Researcher: The target is a histone acetyltransferase from Hibiscus trionum, possibly a single domain of it: MMKKLSKVLEVLLHSARCRSRCSDPHCHLMKKLFSHSKACTVRSSGGCRHCKKAWLILIMHARNCKESDCVVPRCRDLKQHAKSLAQKPAVV

The starting antibody Fv, numbered sequentially along each chain, is: VH: QVQLQQSGAELVKPGASVKISCKASGYTFTDYYMNWVKQRPGKGLEWIGQIDPEDGDTNYNGKFKGKATLTADKSSSTAYMQFSSLTSEDSAVYFCAREKDFISSALAYWGQGTTLTVSS VL: DIQMTQTTSSLSASLGDRVSISCRASQDLYKAVNWYQQKPDGTVKLLIHYSDILHSGVPSRFSGSGFGTDYSLTITNLEQEDIATYFCQQDRIFPATFGAGTKLEIK

Here is the predicted structure of the unmutated complex.
């Protein structure tokens, strides 16, 4: 359920590069979301709504990201995983 | 400016059905979940559920599953909540409320509330 | 369901005072807590989300804090307009659940 996808992905990229205290409230919110997902023990598999949202945002970013050196958390791992699946021949 | 305008107070008998409306303005109706909250004196606030007006997808509090039905009409920018088989325990003030934004699910915008009285 | 407990049902304070309203969860929320104000006329407003982020337009005399299961709302320099009932809410896991509320009166 990803509404305003382009705006959300812009905020994700900004927040991943932003190292100082930022006055942009969307940047602050995005950092809080990922800080939560890093610490949360329930995670999306246990029904945590915040972890589900963070994971979905990361997946949607990684699907279209072409940067090999992307600074977005987990982006390199997600692209490598997607690449491995695409290269694996179908067994049929 | 975001505004949520709810339908007026309802006085109904036990066993009846009622449909409460929440008309949204000042934003793109289909972009945000609409939530519903029940408030009874002494029982505090209870989250009933939410609906995505884009596709009608819903999440219900299990306590209200089968009791409340959430719908949305894109063309009129109006969300609805229907109750069936009303009892005195359904007497309450009911709010619609919209999430703050896509990142935060906090309920940032509230309707004025609709008082439902179920009386024999 | 996650239970949210506000043990103080009502609180009385003077103009200019500092008060804190407590909220305890039945399990860790990892800062997934929101605070709402309900005025006597029934109007509800969001004050704080993600435990400590001020909603736009809310006066800076409101602040939130907390970790794990223990969260609080702090109001400084109490004003007459702060007469209201204050609710905490968790939105980590469905169903979202609220505390029972703390009614603030100003003497």
């Amino acid at each position: 359920m990803m509404k305003k996808l382009s705006k959300v992905l812009e905020v994700l990229l900004h927040s991943a590069r932003c190292r100082s205290r930022c006055s942009d409230p969307h940047c602050h919110l995005m950092k809080k979301l990922f800080s939560h997902s890093k610490a949360c023990t329930v995670r999306s598999s246990g029904g945590c709504r915040h972890c589900k949202k963070a994971w979905l945002i990361l997946i949607m970013h990684a699907r279209n990201c072409k940067e090999s050196d992307c600074v977005v958390p987990r982006c390199r791992d997600l692209k490598q995983h997607a690449k491995s699946l695409a290269q694996k021949p179908a067994v049929v | 400016q975001v505004q949520l305008q709810q339908s007026g107070a309802e006085l109904v008998k036990p066993g009846a059905s009622v449909k409460i409306s929440c008309k949204a303005s000042g934003y793109t109706f289909t972009d945000y979940y609409m939530n519903w909250v029940k408030q009874r004196p002494g029982k505090g606030l209870e989250w009933i559920g939410q609906i995505d007006p884009e596709d009608g997808d819903t999440n219900y509090n299990g306590k209200f599953k089968g009791k409340a039905t959430l719908t949305a009409d894109k063309s009129s920018s109006t969300a609805y909540m229907q109750f069936s088989s009303l009892t005195s325990e359904d007497s309450a003030v009911y709010f619609c409320a919209r999430e703050k934004d896509f990142i935060s699910s906090a309920l940032a915008y509230w309707g004025q509330g609709t008082t439902l009285t179920v009386s024999s | 369901d996650i239970q949210m407990t506000q043990t103080t049902s009502s609180l009385s304070a003077s103009l200019g005072d500092r008060v804190s309203i407590s909220c305890r969860a039945s399990q860790d929320l990892y800062k997934a807590v929101n605070w709402y104000q309900q005025k006597p006329d029934g109007t509800v407003k969001l004050l704080i989300h993600y435990s400590d982020i001020l909603h736009s337009g809310v006066p800076s005399r409101f602040s939130g804090s907390g970790f794990g299961t223990d969260y609080s709302l702090t109001i400084t320099n109490l004003e007459q307009e702060d007469i209201a009932t204050y609710f905490c809410q968790q939105d980590r896991i469905f169903p979202a659940t609220f505390g029972a509320g703390t009614k603030l009166e100003i003497k």

Modeller: Every structure and every effect on binding here is a computed prediction, not a measurement.

Researcher: Is H:L107F, in the heavy chain, likely to make the binder stickier?

Modeller: Yes, likely stickier. The starting design has no reliable pose, and this candidate has one. Yet H:F107, in CDR-H3, makes no lasting contact with the target, so any help is presumably indirect, perhaps through loop shape. The change is kept.

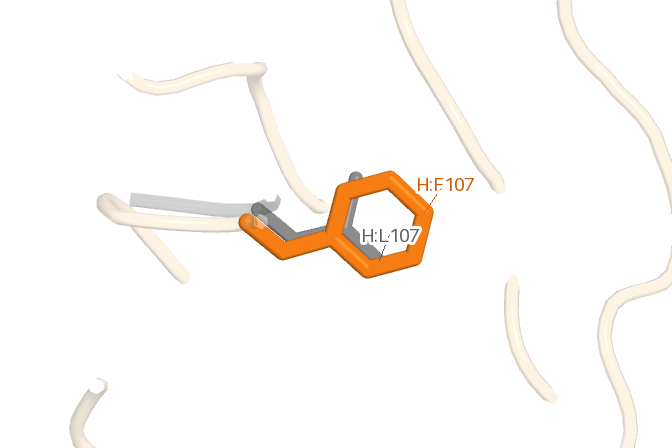
H:L107F, with the old side chain gray and the new one orange; target residues, blue in close-ups, are too distant to appear here. Dashes in these pictures mark polar contacts in a single prediction; the text follows the consensus of the predictions, so the two can differ.

Researcher: Is L:D91S, in the light chain, an upgrade over the best design so far?

Modeller: No, it's a predicted downgrade. In CDR-L3, L:D91 hydrogen-bonds to target R49 and H50 through its backbone, and to H50 through its side chain. With serine, which is shorter and uncharged, the pose becomes uncertain, suggesting that the carboxylate helps anchor the loop.

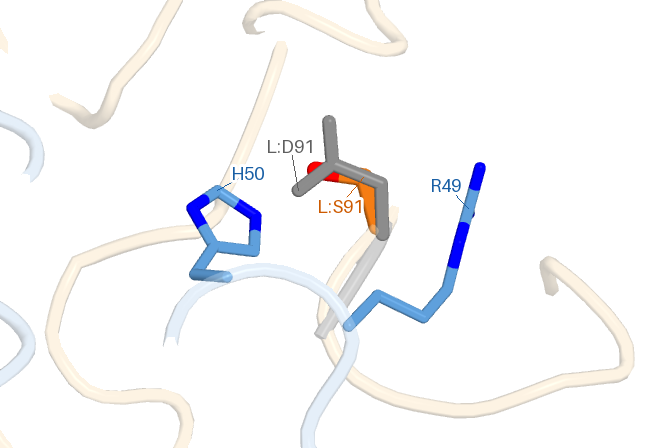
L:D91S laid onto the earlier pose, beside target R49 and H50.

Researcher: What would you expect L:H49N to do to binding strength?

Modeller: Probably nothing. The framework histidine rests against target L29, which asparagine only grazes. A few CDR-H3 contacts also disappear, without evident cost. Histidine stays.

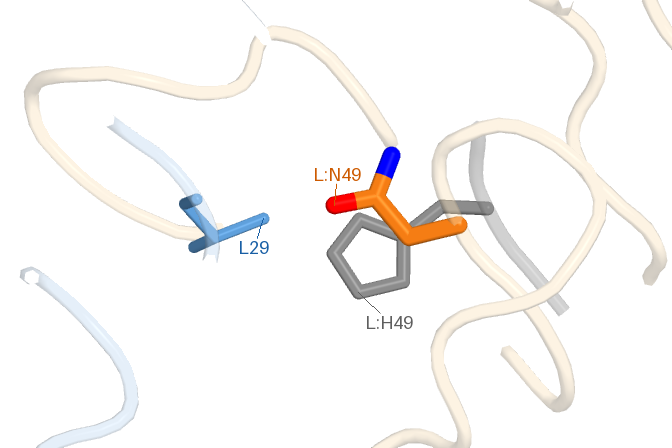
L:H49N beside target L29.

Researcher: True or false: L:D91H with L:F94S would boost affinity.

Modeller: False; predicted affinity goes down. These CDR-L3 changes remove both the carboxylate bonded to target H50 and the ring lying against target R49, and the binder can no longer be placed reliably. Either could contribute, though replacing L:D91 alone has already proved costly.

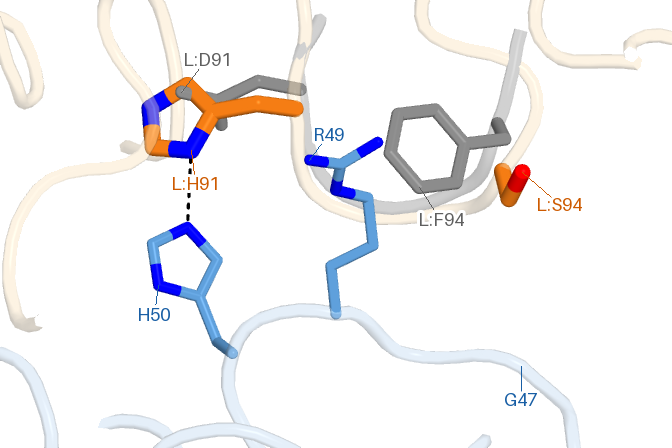
L:D91H and L:F94S near target G47, R49 and H50.

Researcher: In which direction does H:F102K push binding?

Modeller: Downward, in the prediction. This CDR-H3 phenylalanine covers target K7, V8, V11 and H26, and lysine leaves no dependable pose. A positive charge probably suits neither the nonpolar valines nor the nearby lysines.

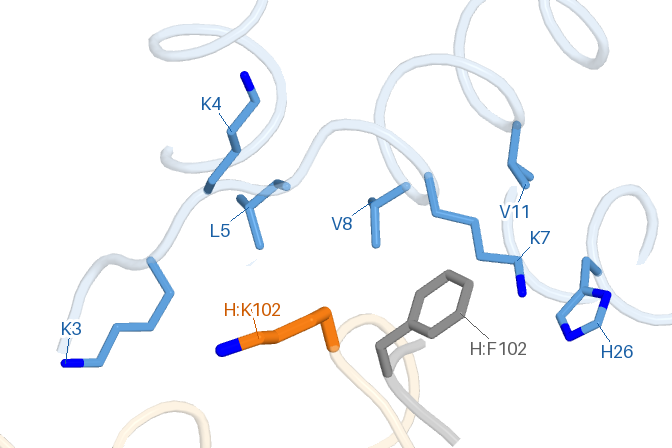
H:F102K among target residues including K7, V8, V11 and H26.

Researcher: Is binding diminished in the L:R92M candidate?

Modeller: No; it is predicted to be greatly enhanced. Arginine in this CDR-L3 position lies against target V42 and C48. Methionine settles against target H36, C48 and H50, preserving the backbone-to-backbone hydrogen bond with R49. A flexible, neutral side chain plausibly fits this basic surface better, outweighing a few contacts lost elsewhere. It is carried forward.

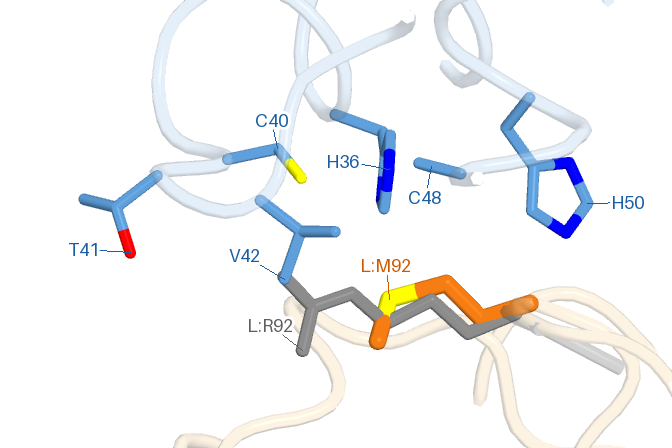
L:R92M with target H36, V42, C48 and H50.

Researcher: Are H:D101W and L:K31Q together likely to make the binder stickier?

Modeller: Yes, likely stickier. In CDR-H3, aspartate only brushes target H26 and L29, whereas tryptophan spreads across both, plus V8 and V11. Its neighbour H:F102 gains target L5, K53 and L56, although H:I103 loses some contacts. In CDR-L1, L:Q31 skims target K32, where lysine had no stable contact. Covering the nonpolar patch is an attractive explanation, but removing a positive charge may also help. Both changes are kept.

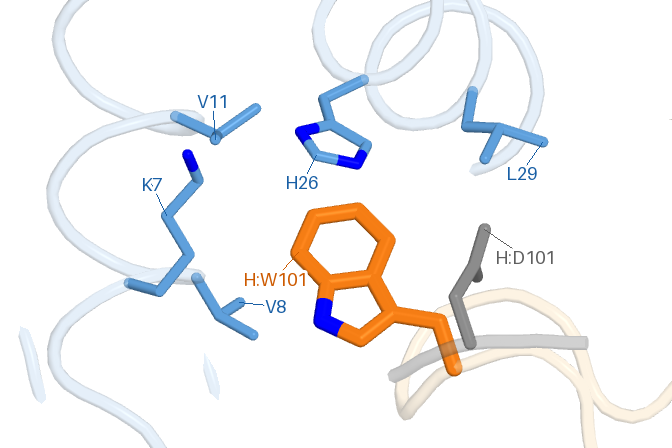
H:D101W with target K7, V8, V11, H26 and L29.

Researcher: Is H:D31S with L:Y50S an upgrade over the best design so far?

Modeller: No, it's a modelled downgrade. In CDR-L2, L:Y50 lies against target L29, K32, L33 and H50, and hydrogen-bonds to H50. Serine retains only the backbone bond to K32, and L:M92 loses target H50 too. The CDR-H1 position H:31 hardly reaches target K4 either way, so the lost tyrosine is the likelier cause.

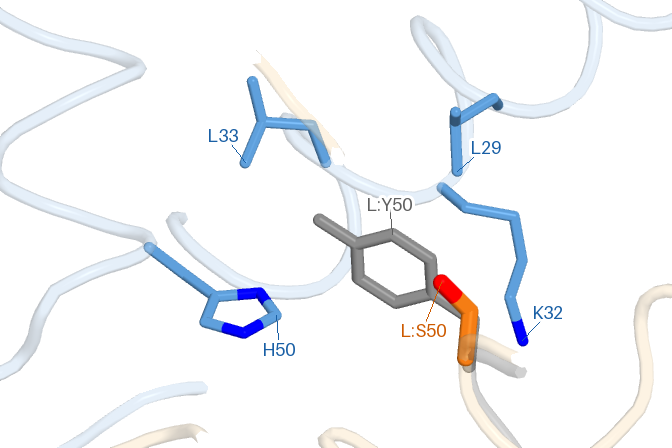
L:Y50S with target L29, K32, L33 and H50.

Researcher: What should L:I93V do to binding strength, if anything?

Modeller: Probably nothing. Shortening this CDR-L3 side chain loosens its contact with target V42, but L:M92 picks up that residue, perhaps compensating. Isoleucine stays.

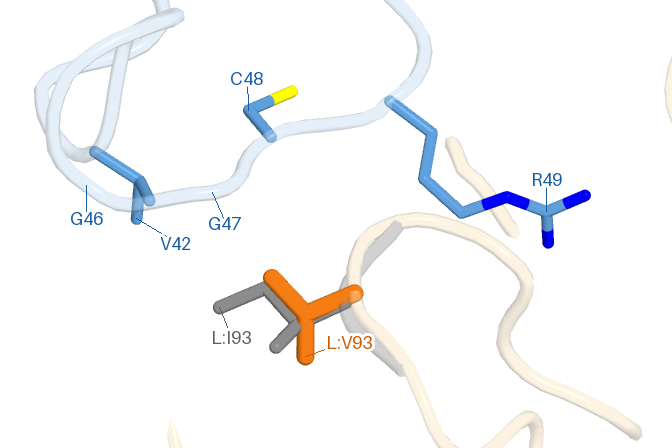
L:I93V near target V42 and G46 through R49.

Researcher: True or false: H:D52W with L:A32Q would boost affinity.

Modeller: False; computed affinity falls sharply. Tryptophan in CDR-H2 leans on target K4, which aspartate scarcely reached. Glutamine in CDR-L1 keeps alanine's contact with target H50, hydrogen-bonds to it and reaches H36. Despite these additions, the salt bridge from H:E99 to target R49 is lost. The bulkier residues may disturb the fit, but their effects can't be separated.

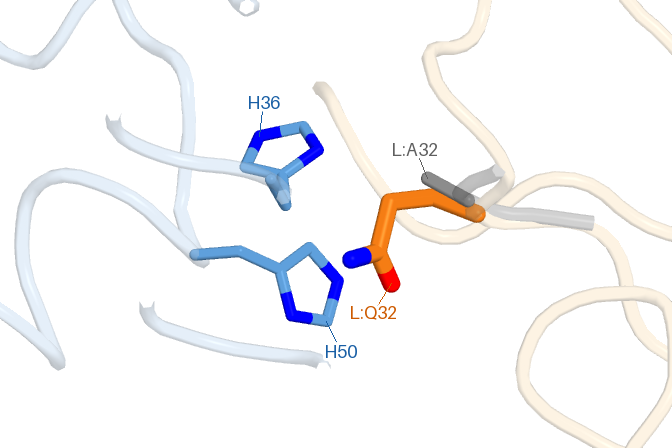
L:A32Q beside target H36 and H50.

Researcher: In which direction do H:F102P and H:S105T push binding?

Modeller: Nowhere; predicted binding stays put. In CDR-H3, proline exchanges phenylalanine's broad contact with target L5, V8, K53, L56 and I57 for K4 and V8, keeping the backbone bond to K53. Threonine rests against target R49 but gives up serine's hydrogen bonds to R49 and K53. With H:W101 present, the ring at H:102 seems dispensable. Neither change is adopted.

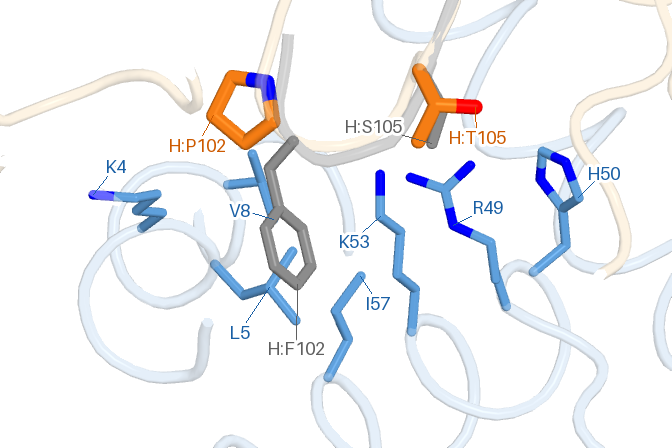
H:F102P and H:S105T with target K4, L5, V8, R49, K53 and I57.

Researcher: Is binding diminished with L:L29I and L:D91I?

Modeller: Yes, it is predicted to be diminished. In CDR-L1, either residue at L:29 only grazes target H36. Isoleucine at L:91, however, loses the hydrogen bonds to target R49 and H50, and the H:E99 bridge to R49 goes too. New contacts with target K4 and T41 apparently don't compensate. This again suggests a need for aspartate at L:91.

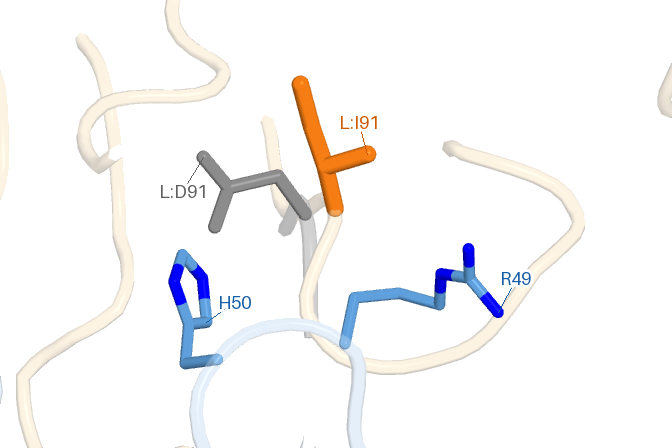
L:D91I beside target R49 and H50.

Researcher: Is L:H49M likely to make the binder stickier?

Modeller: No, likely unchanged. Methionine meets target L29 as histidine does, and H:K100 joins in without clear benefit. This framework position appears tolerant, given that asparagine is also neutral. Histidine remains.

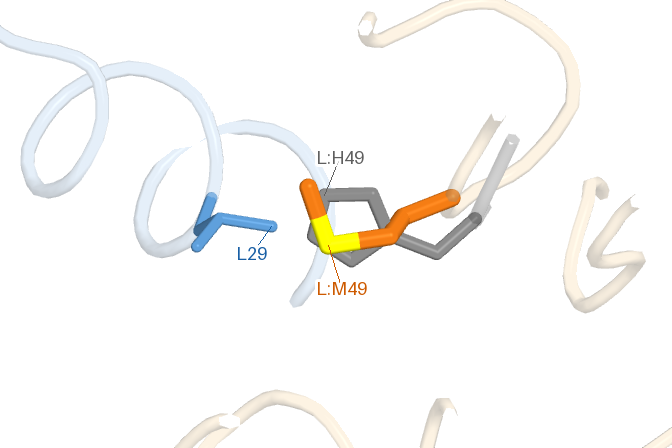
L:H49M beside target L29.

Researcher: Is H:F102V with L:Y50N an upgrade over the best design so far?

Modeller: Yes, it's a predicted upgrade. Valine sits against target K4 and L5, covering less than phenylalanine but keeping the backbone bond to K53. Asparagine retains only tyrosine's backbone bond to target K32, and CDR-L3 loses some hold on target H50. Meanwhile, H:D31 gains a salt bridge to target K7, H:Y33 meets K4, and H:D52 bonds to the backbone of M1.

Since serine at L:50 sheds the same contacts in a weaker candidate, simply removing tyrosine is unlikely to explain this. The pair may let the heavy chain settle closer to the target's first helix. Both changes are carried forward.

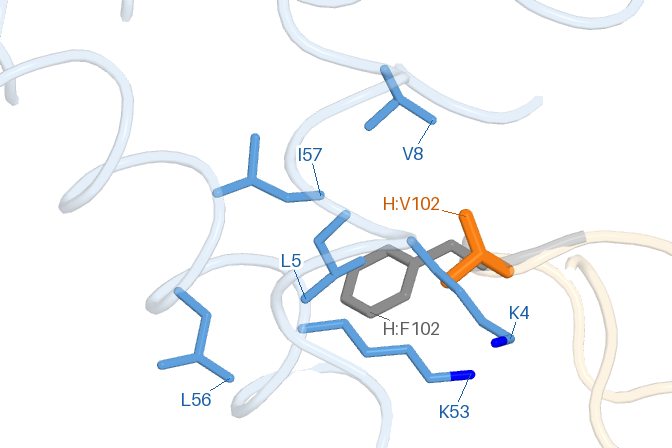
H:F102V with target K4, L5, V8, K53, L56 and I57.

Researcher: What would you expect from H:D52W with L:M92N?

Modeller: Probably much weaker binding. Tryptophan touches target M1 but forfeits aspartate's hydrogen bond there and its salt bridge to K4, while CDR-H1 contacts rearrange. Asparagine keeps the backbone bond to target R49 but replaces methionine's packing against H36 and C48 with a hydrogen bond to H36. Either loss could matter. H:D52W now figures in two steep declines, though in neither is it alone.

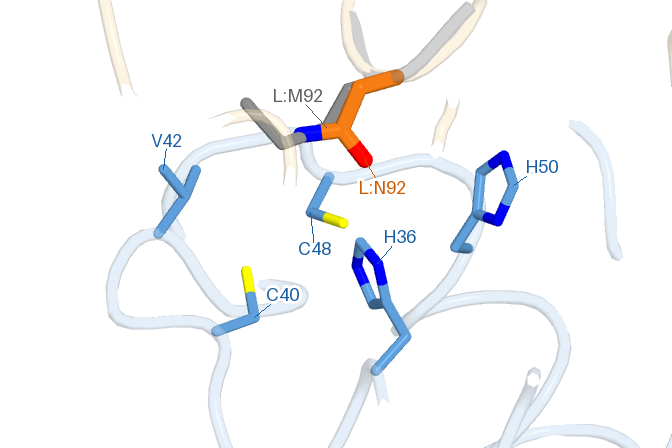
L:M92N with target H36, C40, V42, C48 and H50.

Researcher: True or false: H:Y33P with L:I93V would boost affinity.

Modeller: False; expected affinity goes down. Tyrosine in CDR-H1 lies against target M1 and K4, whereas proline holds no stable contact, and neighbouring bonds to target M1, K4 and K7 vanish. Either residue at L:93 merely skims the target around V42 and G47. Because L:I93V alone is neutral in an earlier design, proline is the likelier cause.

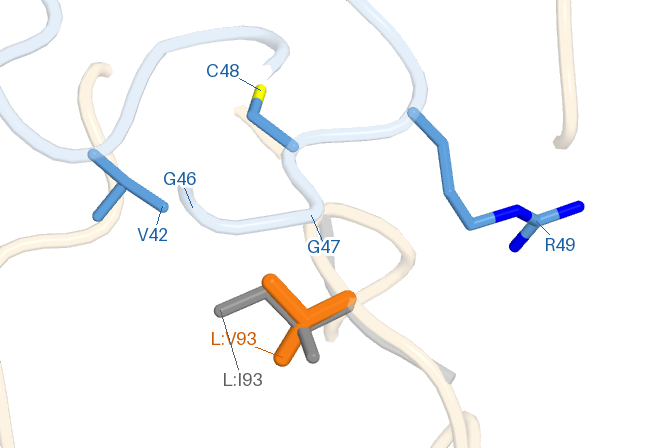
L:I93V beside target V42, G46, G47, C48 and R49.

Researcher: In which direction do L:A32S and L:F94D push binding?

Modeller: Nowhere; modelled binding stays level. Serine trades alanine's contact with target H50 for a hydrogen bond to H36. Aspartate barely reaches target R49, where phenylalanine lay, so the opposite charges form no salt bridge. R49 also loses H:E99 but gains a hydrogen bond from H:Q50. Gains and losses seem to cancel, and neither change is kept.

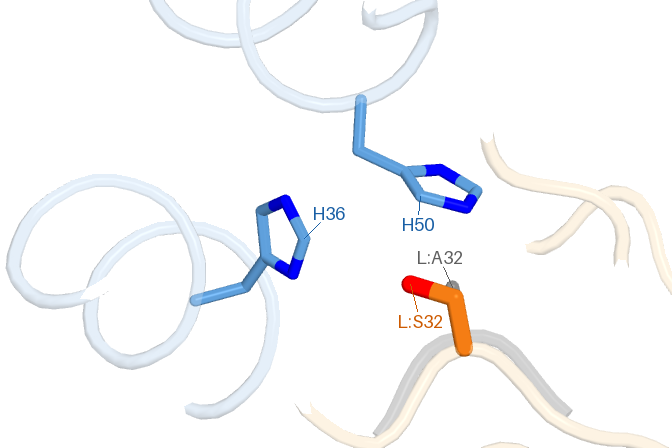
L:A32S beside target H36 and H50.

Researcher: Which design is best overall?

Modeller: The one carrying H:D101W, H:F102V, H:L107F, L:K31Q, L:Y50N and L:R92M. It has a confidently modelled interface and is predicted to bind far better than the start: VH: QVQLQQSGAELVKPGASVKISCKASGYTFTDYYMNWVKQRPGKGLEWIGQIDPEDGDTNYNGKFKGKATLTADKSSSTAYMQFSSLTSEDSAVYFCAREKWVISSAFAYWGQGTTLTVSS VL: DIQMTQTTSSLSASLGDRVSISCRASQDLYQAVNWYQQKPDGTVKLLIHNSDILHSGVPSRFSGSGFGTDYSLTITNLEQEDIATYFCQQDMIFPATFGAGTKLEIK

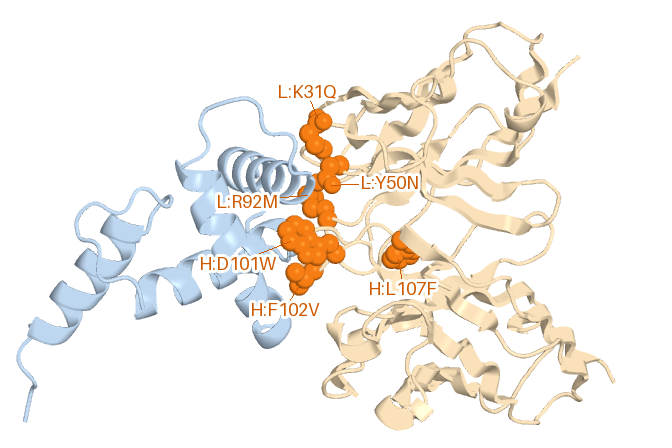
The final complex, with the target pale blue, the binder pale orange and side chains that differ from the start as orange spheres.

Researcher: What does this target want from a binder?

Modeller: The predictions favor nonpolar packing bordered by acidic residues. The clearest single gain is neutral methionine at L:92, against target H36 and C48. In CDR-H3, the favored arrangement has a large aromatic at H:101 over target V8, V11, H26 and L29, a compact nonpolar residue at H:102, and H:I103 against target L29, M30 and L33. Phenylalanine at H:107 seems to help indirectly.

Around these, the predictions favor aspartate at L:91 for target R49 and H50, and tyrosine at H:33 for target M1 and K4. The final model also pairs H:D31, H:D52, H:E54, H:E99 and L:D52 with target K7, K4, K3, R49 and K32, respectively, and lays L:Y30 against target H36 and T41, though none of these is tested alone.

They disfavor positive charge at L:92 or H:102, replacing L:D91, and probably proline at H:33 or tryptophan at H:52. Positions L:49 and L:93 tolerate the changes tried, and extra contacts alone do not ensure better predicted binding.